Engineer: The target is the bacterial PepSY domain-containing protein, and the binder is a nanobody. Both chains are numbered sequentially.

Target: MKHAVAVLAALLLHPSISCADDAWRITTRGYGPIRAGMTPAEAARLMGTRLKTFEDRPMDAFCDDLSPEKGFEGVSLMVQNGRITRVVLSKPTARTLSGIQVGDSTARLKQVFGARLEIQPHKYDDDGFYYFVWEQGKRFGVKFEIGGNRVTEIYAGDESIRYVEGCS

Starting binder: QVQLQESGGGLVQPGGSLRLSCAASGFTLSDYNMRWYRQAPGEEREFVAFILYDGSGTNYADSVKGRFTISRDNGKNTLYLQMNSLKPEDTAVYFCVAKRAGQPYSWGQGTQVTVSS

This is the structural model for those sequences.
Amino acid sequence: MKHAVAVLAALLLHPSISCADDAWRITTRGYGPIRAGMTPAEAARLMGTRLKTFEDRPMDAFCDDLSPEKGFEGVSLMVQNGRITRVVLSKPTARTLSGIQVGDSTARLKQVFGARLEIQPHKYDDDGFYYFVWEQGKRFGVKFEIGGNRVTEIYAGDESIRYVEGCS
Amino acid sequence: QVQLQESGGGLVQPGGSLRLSCAASGFTLSDYNMRWYRQAPGEEREFVAFILYDGSGTNYADSVKGRFTISRDNGKNTLYLQMNSLKPEDTAVYFCVAKRAGQPYSWGQGTQVTVSS
């Protein structure tokens, strides 16, 4: 930006629409203003875009996954019985409140969370893991899927973050 | 329908090289993070390598670091694994794997790599 000039007007600041804004961080309840328990319609309004199924087929009434039509690359929302249960990121589109994103090392993850991590073996990889950070009571949390000592996906929401096979 | 077909496997001497390819159809590769896994007879499947959707980041199992290189050509809808300095313990069926956020792994059919004198 030019200096300040641009700011002017600026500020402006801050583009309240920026997807990289601190407002769009991953938490135990979801992703930015998108929280487990919301309807897809409410989430679509907050994201400013239509949510669609894979290949835009009609949504399954019991369980399906929706993704934004525009923006929010790598973000998917699981919906069960009309309510969002978790958000999943497969790209470094956002960070947790503590700064972890897809691609970060397991060493950094352990440094950030330490003893808060609940570690479970990966379903398919003897040297892989799922790392969880739960709220007290374990109703809401964040799951980090690990492969090759890197975070490969981040899940946030209710107990559905434990599912390995999606809606299967 | 996600379909993945590996090729490029074969018999090679220790110290040799192979390049595996994985052709993807029924989807756009650039929407997926991609992986290679391998499975030796009687063993569980084991992670080998990971690459982000745009190729900007990669991860490797410790046992293959420095010897294997994962890459992708999204324009050709193809994933690659360059394997150098092969060892007998690299003998396995190698699988190409696609992962869409929150969905199960989509596995290829596998290609055999045998490292033997």
């Amino acid at each position: 930006m030019k200096h300040a000039v641009a700011v002017l007007a600026a500020l402006l600041l801050h583009p309240s629409i920026s997807c990289a804004d601190d407002a769009w961080r991953i938490t135990t309840r979801g992703y930015g203003p998108i929280r487990a328990g919301m309807t897809p319609a409410e989430a679509a309004r907050l994201m400013g875009t239509r949510l669609k199924t894979f290949e835009d087929r009609p949504m399954d009434a019991f369980c399906d996954d929706l993704s934004p039509e525009k923006g929010f690359e790598g973000v998917s929302l699981m919906v069960q019985n009309g309510r969002i249960t978790r958000v999943v990121l497969s790209k470094p589109t956002a960070r947790t409140l503590s700064g972890i994103q897809v691609g970060d090392s397991t060493a950094r993850l352990k440094q950030v969370f330490g003893a808060r991590l609940e570690i479970q073996p990966h379903k398919y990889d003897d040297d892989g893991f799922y790392y969880f950070v739960w709220e007290q009571g374990k109703r809401f949390g964040v799951k980090f899927e690990i492969g090759g000592n890197r975070v490969t996906e981040i899940y946030a929401g209710d107990e559905s973050i434990r599912y390995v096979e999606g809606c299967s | 329908q996600v379909q993945l077909q590996e090729s490029g496997g074969g018999l090679v001497q220790p110290g040799g090289s192979l390049r595996l390819s994985c052709a993807a159809s029924g989807f756009t590769l650039s929407d997926y993070n991609m992986r290679w896994y391998r499975q030796a007879p009687g063993e569980e499947r084991e992670f080998v390598a990971f690459i982000l959707y745009d190729g900007s980041g990669t991860n490797y199992a410790d046992s293959v670091k420095g010897r294997f290189t994962i890459s992708r050509d999204n324009g050709k809808n193809t994933l690659y694994l360059q394997m150098n300095s092969l060892k007998p313990e690299d003998t396995a069926v190698y699988f190409c794997v696609a992962k869409r956020a929150g969905q199960p792994y989509s596995w290829g059919q596998g290609t055999q790599v045998t490292v033997s004198s």

Analyst: The complexes and binding effects discussed here are all computed, so experiments could show something different.

Engineer: I hope you don't mind my asking, but does L52Y, in CDR2, reduce how well the binder holds onto the target?

Analyst: No, the predicted hold is essentially unaffected, so the starting design remains the incumbent. L52 only grazes the target's V102, while Y52 rests against it properly. The larger aromatic ring finds more surface, but that contact seems to add little of value.

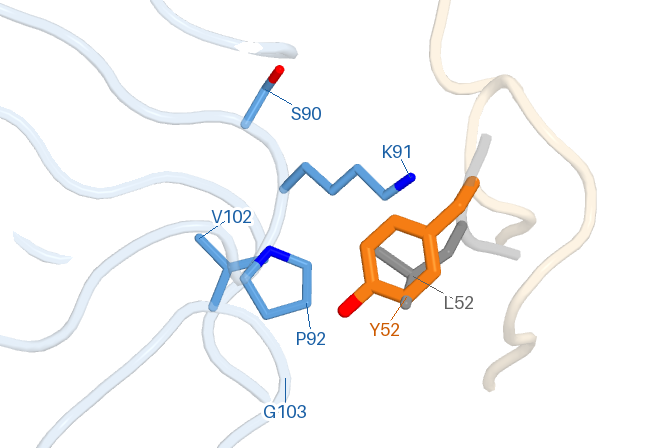
Close-up of L52Y, with the old side chain in gray, the new one in orange and target residues S90, K91, P92, V102 and G103 in blue. These views use one predicted model apiece and draw its polar contacts as dashes; a bond that most other predictions lack is treated as absent in the text.

Engineer: In which direction does A101L, in CDR3, push binding?

Analyst: Downward, and by a large margin in the predictions; the incumbent stays. In the incumbent, the small A101 sits against the target's V88. With L101, the modelling settles on no reliable placement for the binder, so there are no new contacts to interpret. A likely reason is size: leucine may be too bulky for the space alanine occupies.

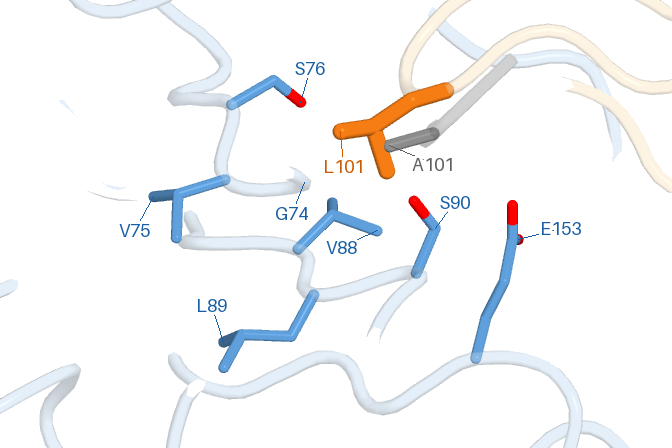
Close-up of A101L, with target residues G74, V75, S76, V88, L89, S90 and E153.

Engineer: Does Y53G, in CDR2, improve complementarity at the interface with the target?

Analyst: No, predicted binding worsens greatly, and the incumbent is kept. Y53 lies against the target's K91. Glycine has no side chain to put there, and the variant yields no dependable pose. The inference is that losing the aromatic ring removes a useful anchor over that lysine.

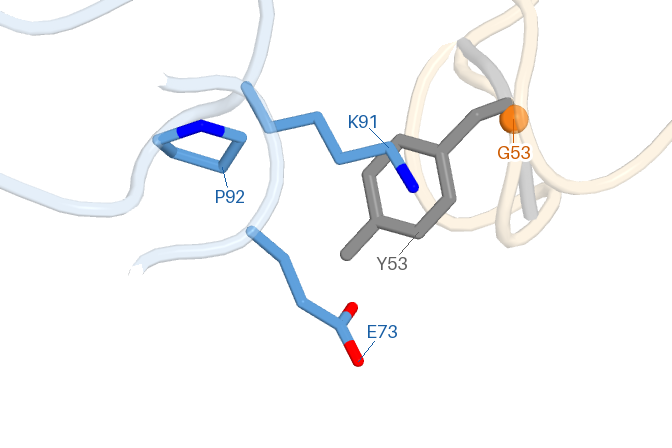
Close-up of Y53G, with target residues E73, K91 and P92.

Engineer: Does R100Y, in CDR3, make this binder a weaker binder of the target?

Analyst: No, a stronger one, by prediction, and R100Y becomes the incumbent. R100 leans on the target's F54. Y100 leaves that residue and makes only light contact with S67, G74, V75, S90 and E153. Next to it, the backbone of the binder's A101 gains a hydrogen bond to the target's E153. Tyrosine may suit this mixed surface better than a charged arginine, though such light contacts explain the gain only in part.

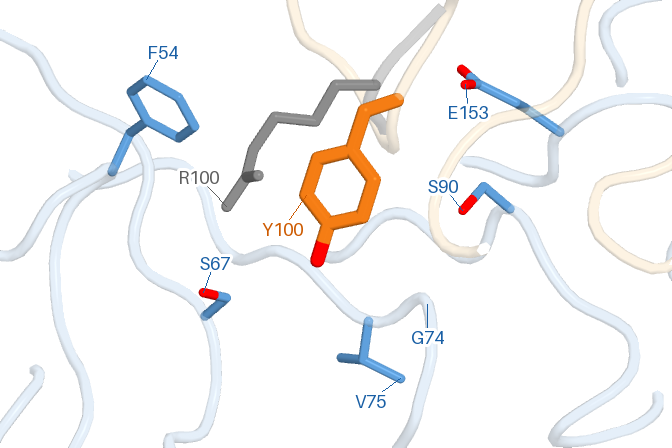
Close-up of R100Y, with target residues F54, S67, G74, V75, S90 and E153.

Engineer: Evaluate N33D, in CDR1: better binder, worse binder, or equivalent?

Analyst: Worse binder, by prediction, so the incumbent holds. The side chain of N33 hydrogen-bonds to the target's backbone at S90 and T152. D33 loses both bonds and merely brushes T152. The binder's S30 also loses its backbone hydrogen bond to the target's K91, while G102 gains a backbone-to-backbone one with G166. The likely problem is that a negatively charged aspartate replaces a neutral amide that suits this stretch of backbone.

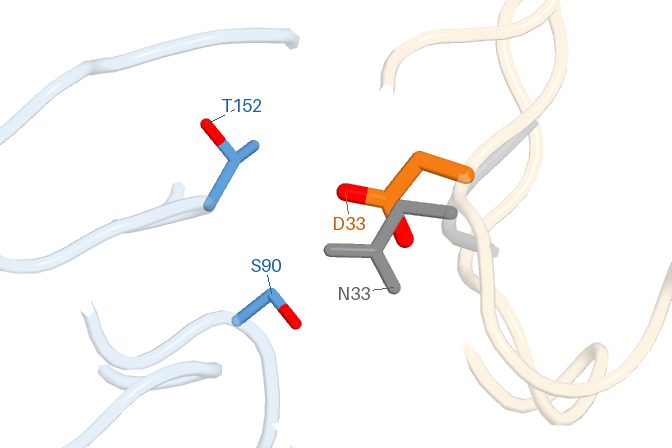
Close-up of N33D, with target residues S90 and T152.

Engineer: Back to CDR2. I hope you don't mind my asking, but does Y53Q reduce how well the binder holds onto the target?

Analyst: Yes, the predicted hold is greatly reduced, and the incumbent stays. Y53 covers the target's K91 and P92; Q53 keeps K91 but loses P92. Other binder residues lose contacts too: S30 its backbone hydrogen bond to K91, N33 its side-chain bond to the backbone of T152, and K99 its packing against E153. Like glycine at this position, glutamine lacks an aromatic ring, which is probably what the site misses.

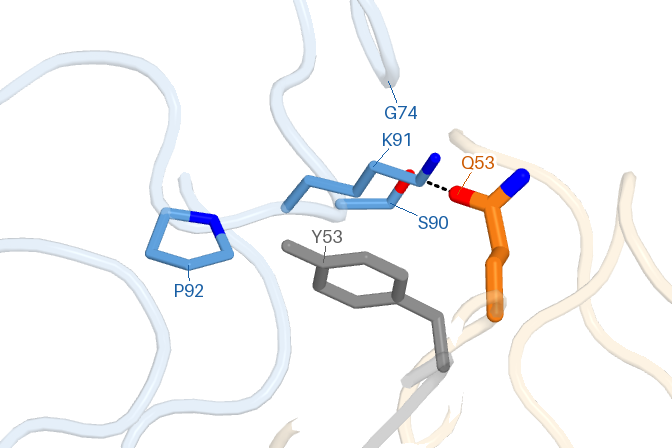
Close-up of Y53Q, with target residues G74, S90, K91 and P92.

Engineer: In which direction does G57I, also in CDR2, push binding?

Analyst: Upward, by prediction, and G57I joins R100Y in the incumbent. G57 has no lasting contact with the target, whereas I57 lies against R150. In CDR3, Y100 now rests on the target's G74, P104 reaches G166, and G102 forms a backbone-to-backbone hydrogen bond with G166. The backbone bond from S30 to K91 is lost. A plausible reason is that isoleucine fills space glycine leaves empty, covering the carbon-rich part of the arginine.

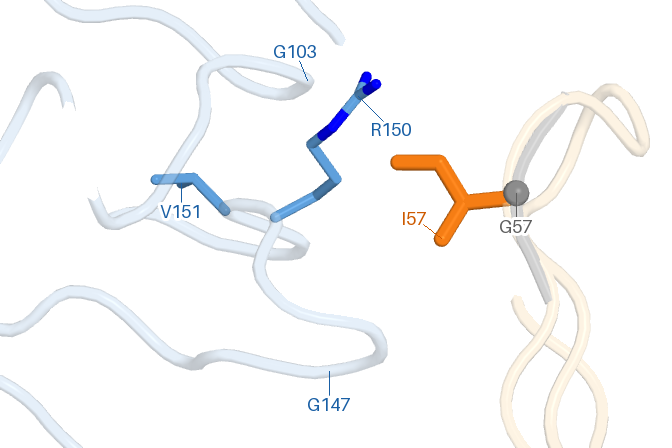
Close-up of G57I, with the old binder laid onto the new pose and target residues G103, G147, R150 and V151.

Engineer: Does Y105R, in CDR3, improve complementarity at the interface with the target?

Analyst: No, predicted binding worsens greatly; the incumbent remains. Y105 packs against the target's Y124, and its backbone hydrogen-bonds to E165. R105 still touches Y124 and adds a hydrogen bond to H122 and salt bridges with D125 and E145. Yet the backbone bond to E165 goes, as do the contacts of Y100 with G74 and of G102 and P104 with G166. The new charge pairs apparently don't make up for the lost tyrosine and the disturbed loop.

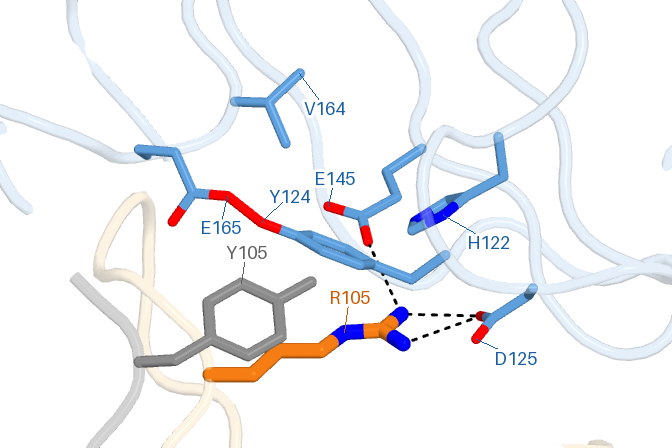
Close-up of Y105R, with target residues H122, Y124, D125, E145, V164 and E165.

Engineer: Does Y32V, in CDR1, make this binder a weaker binder of the target?

Analyst: Yes, much weaker, by prediction, so the incumbent is unchanged. Y32 has only a slight contact with the target's F54, and V32 has none that lasts. The larger changes are in CDR3: Y100 leaves G74, and A101 loses both its packing on V88 and its backbone hydrogen bond to E153. Q103 does gain a hydrogen bond to D65. Perhaps the tyrosine matters mostly by supporting the binder's own loops, a role the smaller valine can't fill.

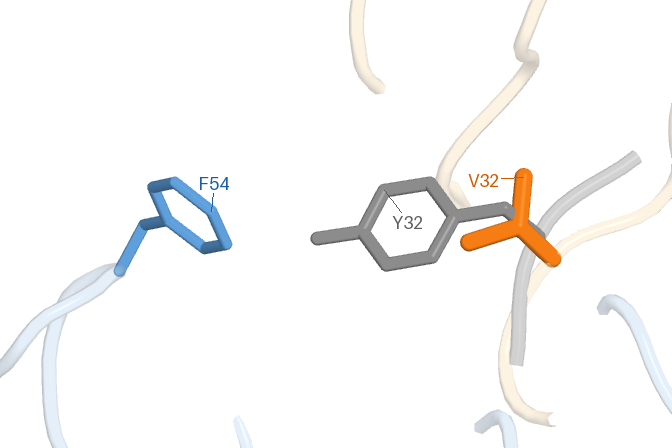
Close-up of Y32V, with target residue F54.

Engineer: Evaluate G102Y, in CDR3: better binder, worse binder, or equivalent?

Analyst: Worse binder, by a wide predicted margin, and the incumbent stays. The backbone of G102 hydrogen-bonds to the target's R86 and E153, and backbone to backbone with G166. With Y102, no trustworthy pose emerges. Glycine works here through its backbone alone, so a large side chain probably gets in the way of that close approach.

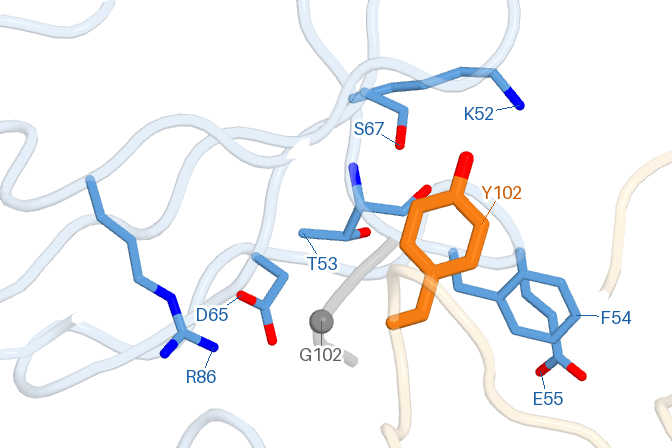
Close-up of G102Y, with the variant laid onto the earlier design's pose and target residues K52, T53, F54, E55, D65, S67 and R86.

Engineer: Position 100 again. I hope you don't mind my asking, but does Y100F reduce how well the binder holds onto the target?

Analyst: Yes, the predicted hold drops sharply, and the incumbent keeps Y100. That tyrosine rests on the target's G74; F100 slips away and only skims E153. Nearby, G102 loses its backbone hydrogen bonds to E153 and G166, and Q103 no longer packs against D65. The replacement removes just a hydroxyl group, so the ring alone seems not to be enough and the polar end appears to matter. No direct hydrogen bond from that hydroxyl is seen in the incumbent, however, so its exact role is unclear.

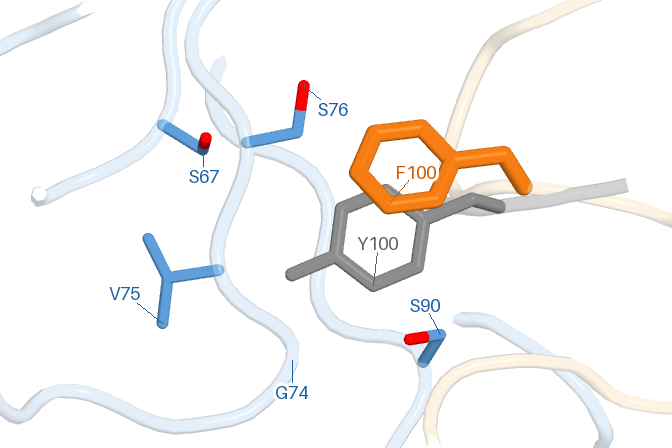
Close-up of Y100F, with target residues S67, G74, V75, S76 and S90.

Engineer: In which direction does N59Q, in CDR2, push binding?

Analyst: Downward, by prediction, so the incumbent is retained. The listed contact doesn't say why: N59 and Q59 both pack against the target's G148. Glutamine carries the same amide on a longer chain, and that extra length may fit less well, but this is only a guess.

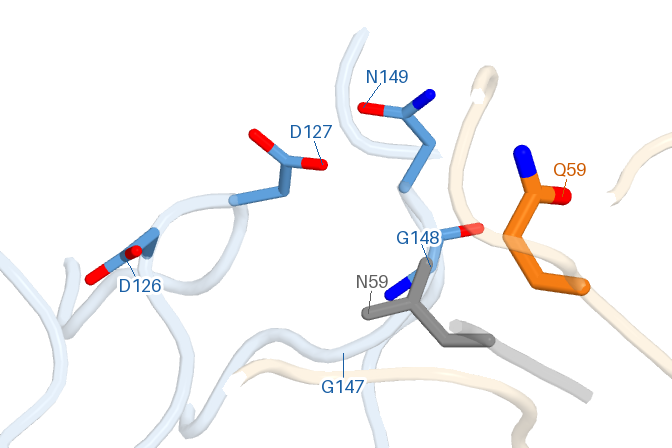
Close-up of N59Q, with target residues D126, D127, G147, G148 and N149.

Engineer: Does Y32W, in CDR1, improve complementarity at the interface with the target?

Analyst: No, predicted binding worsens, though less severely than with valine at this position, and the incumbent stays. W32 packs firmly against the target's F54, which Y32 only grazes. In exchange, A101 loses its packing on V88, and G102 and P104 lose their contacts with G166. The bulkier ring gains a local contact but perhaps disturbs CDR3, which would again suggest that tyrosine's size suits this spot.

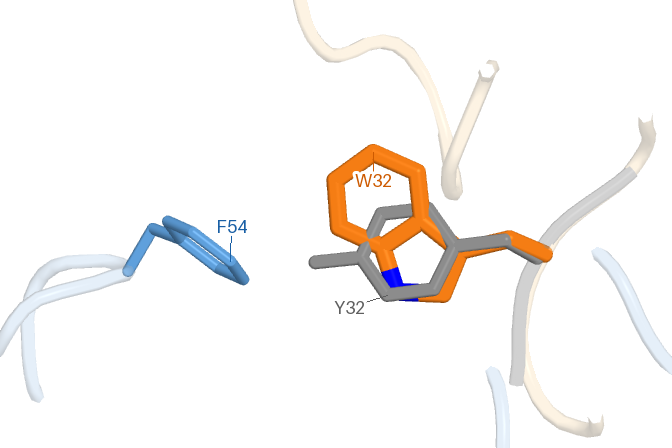
Close-up of Y32W, with target residue F54.

Engineer: Does G102W, in CDR3, make this binder a weaker binder of the target?

Analyst: Yes, far weaker, by prediction; the incumbent is kept. As with tyrosine at this position, the modelling gives no pose to rely on, and the backbone hydrogen bonds of G102 to R86, E153 and G166 can't be counted on. Bulk is again the likely fault.

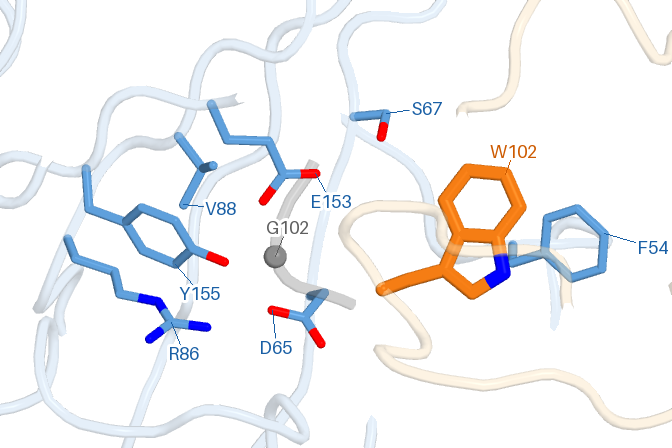
Close-up of G102W, with the variant laid onto the earlier design's pose and target residues F54, D65, S67, R86, V88, E153 and Y155.

Engineer: Evaluate A101Y, in CDR3: better binder, worse binder, or equivalent?

Analyst: Worse binder, and by a large predicted margin, so the incumbent stands. Y101 makes plenty of contacts of its own: a side-chain hydrogen bond to the target's backbone at G74, and packing on G74, V75 and S76. But A101's contact with V88 and its backbone bond to E153 disappear. G102 loses its backbone bonds to E153 and G166, Y100 moves from G74 to F54, and the binder's E46 comes near the like-charged D126. As with leucine here, the side chain is probably too large to leave the loop in place.

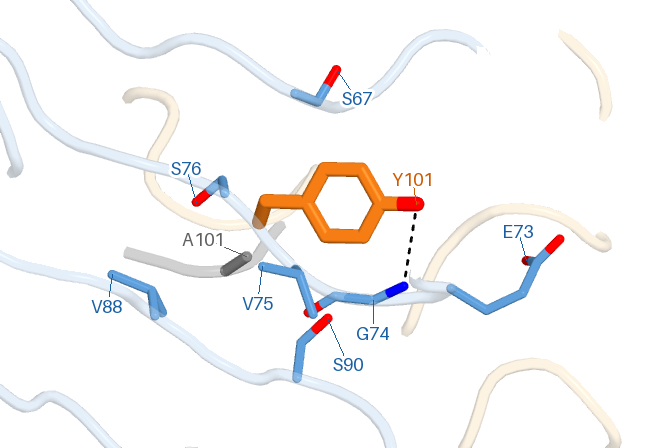
Close-up of A101Y, with target residues S67, E73, G74, V75, S76, V88 and S90.

Engineer: I hope you don't mind my asking, but does S30W, in CDR1, reduce how well the binder holds onto the target?

Analyst: No, the predicted hold is about the same, and the incumbent is left as it is. S30 and W30 both make only passing contact with the target's K91. The big aromatic side chain finds no firm partner, which fits the lack of any clear effect.

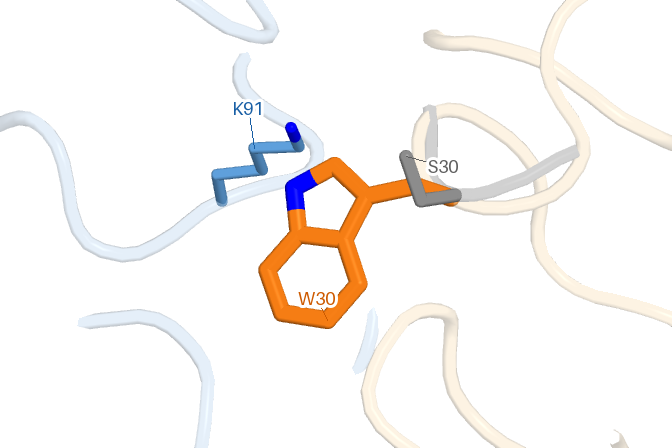
Close-up of S30W, with target residue K91.

Engineer: In which direction does L52A, in CDR2, push binding?

Analyst: Upward, by prediction, and L52A enters the incumbent. L52 packs against the target's T152, while A52 has no lasting contact. Elsewhere, the side chain of Y100 gains a hydrogen bond to the backbone of G74, and V2 packs against E55, though Q1 loses its backbone bond to E55. A smaller side chain may let the binder settle better, but the contacts don't prove that link.

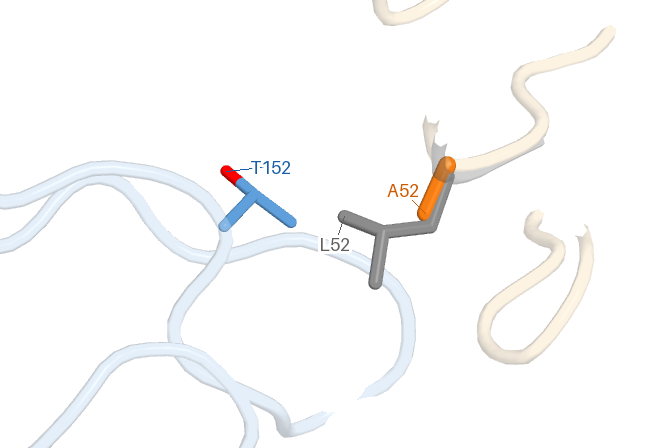
Close-up of L52A, with target residue T152.

Engineer: Which design ends up best overall?

Analyst: The one carrying R100Y, G57I and L52A together. It is predicted to bind far better than the starting design.

Final binder: QVQLQESGGGLVQPGGSLRLSCAASGFTLSDYNMRWYRQAPGEEREFVAFIAYDGSITNYADSVKGRFTISRDNGKNTLYLQMNSLKPEDTAVYFCVAKYAGQPYSWGQGTQVTVSS

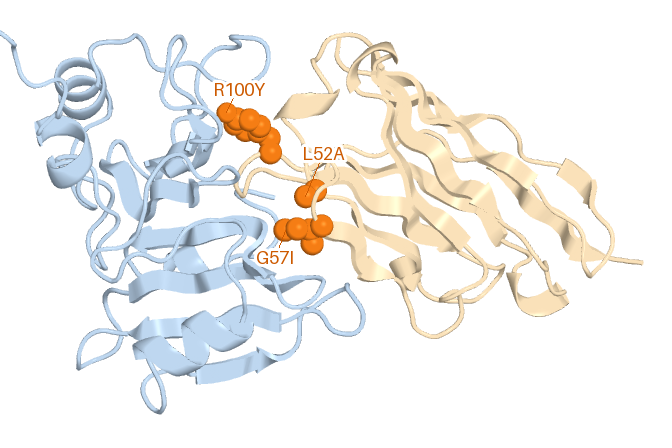
The whole final complex, with the target in pale blue, the binder in pale orange and the side chains that differ from the start as orange spheres.

Engineer: So what does this target want from a binder?

Analyst: The predictions favor a compact CDR3 whose backbone can come close. Position 102 should stay glycine, since both aromatic replacements fare far worse, and 101 should stay small, since leucine and tyrosine both do. Position 100 favors tyrosine over arginine and phenylalanine: a ring with a polar end, resting by the target's G74. Position 105 also favors tyrosine, against Y124; arginine's extra salt bridges don't rescue it.

In CDR2, the predictions favor an aromatic side chain at 53, over K91 and P92, and a greasy, branched one at 57, against R150. Position 59 prefers asparagine to glutamine, for reasons that remain unclear. Position 52 needs no large side chain: tyrosine changes nothing and alanine helps.

In CDR1, tyrosine at 32 is favored over valine and tryptophan, probably for loop support. Asparagine at 33 is preferred to aspartate, although that comparison comes from an earlier incumbent. Position 30 seems tolerant, at least of tryptophan.

Charge matters too. In the final model, the binder's R35 pairs with the target's D125 and E145, K99 with E145 and E153, and K65 with D127. None of these three is varied, so their importance is inferred, but keeping them positive looks sensible. Extra negative charge facing the acidic stretch from D125 to D127 is best avoided. Above all, the predictions warn against judging a replacement by its own new contacts: several gain some and still lose out when the CDR3 contacts around them fall away.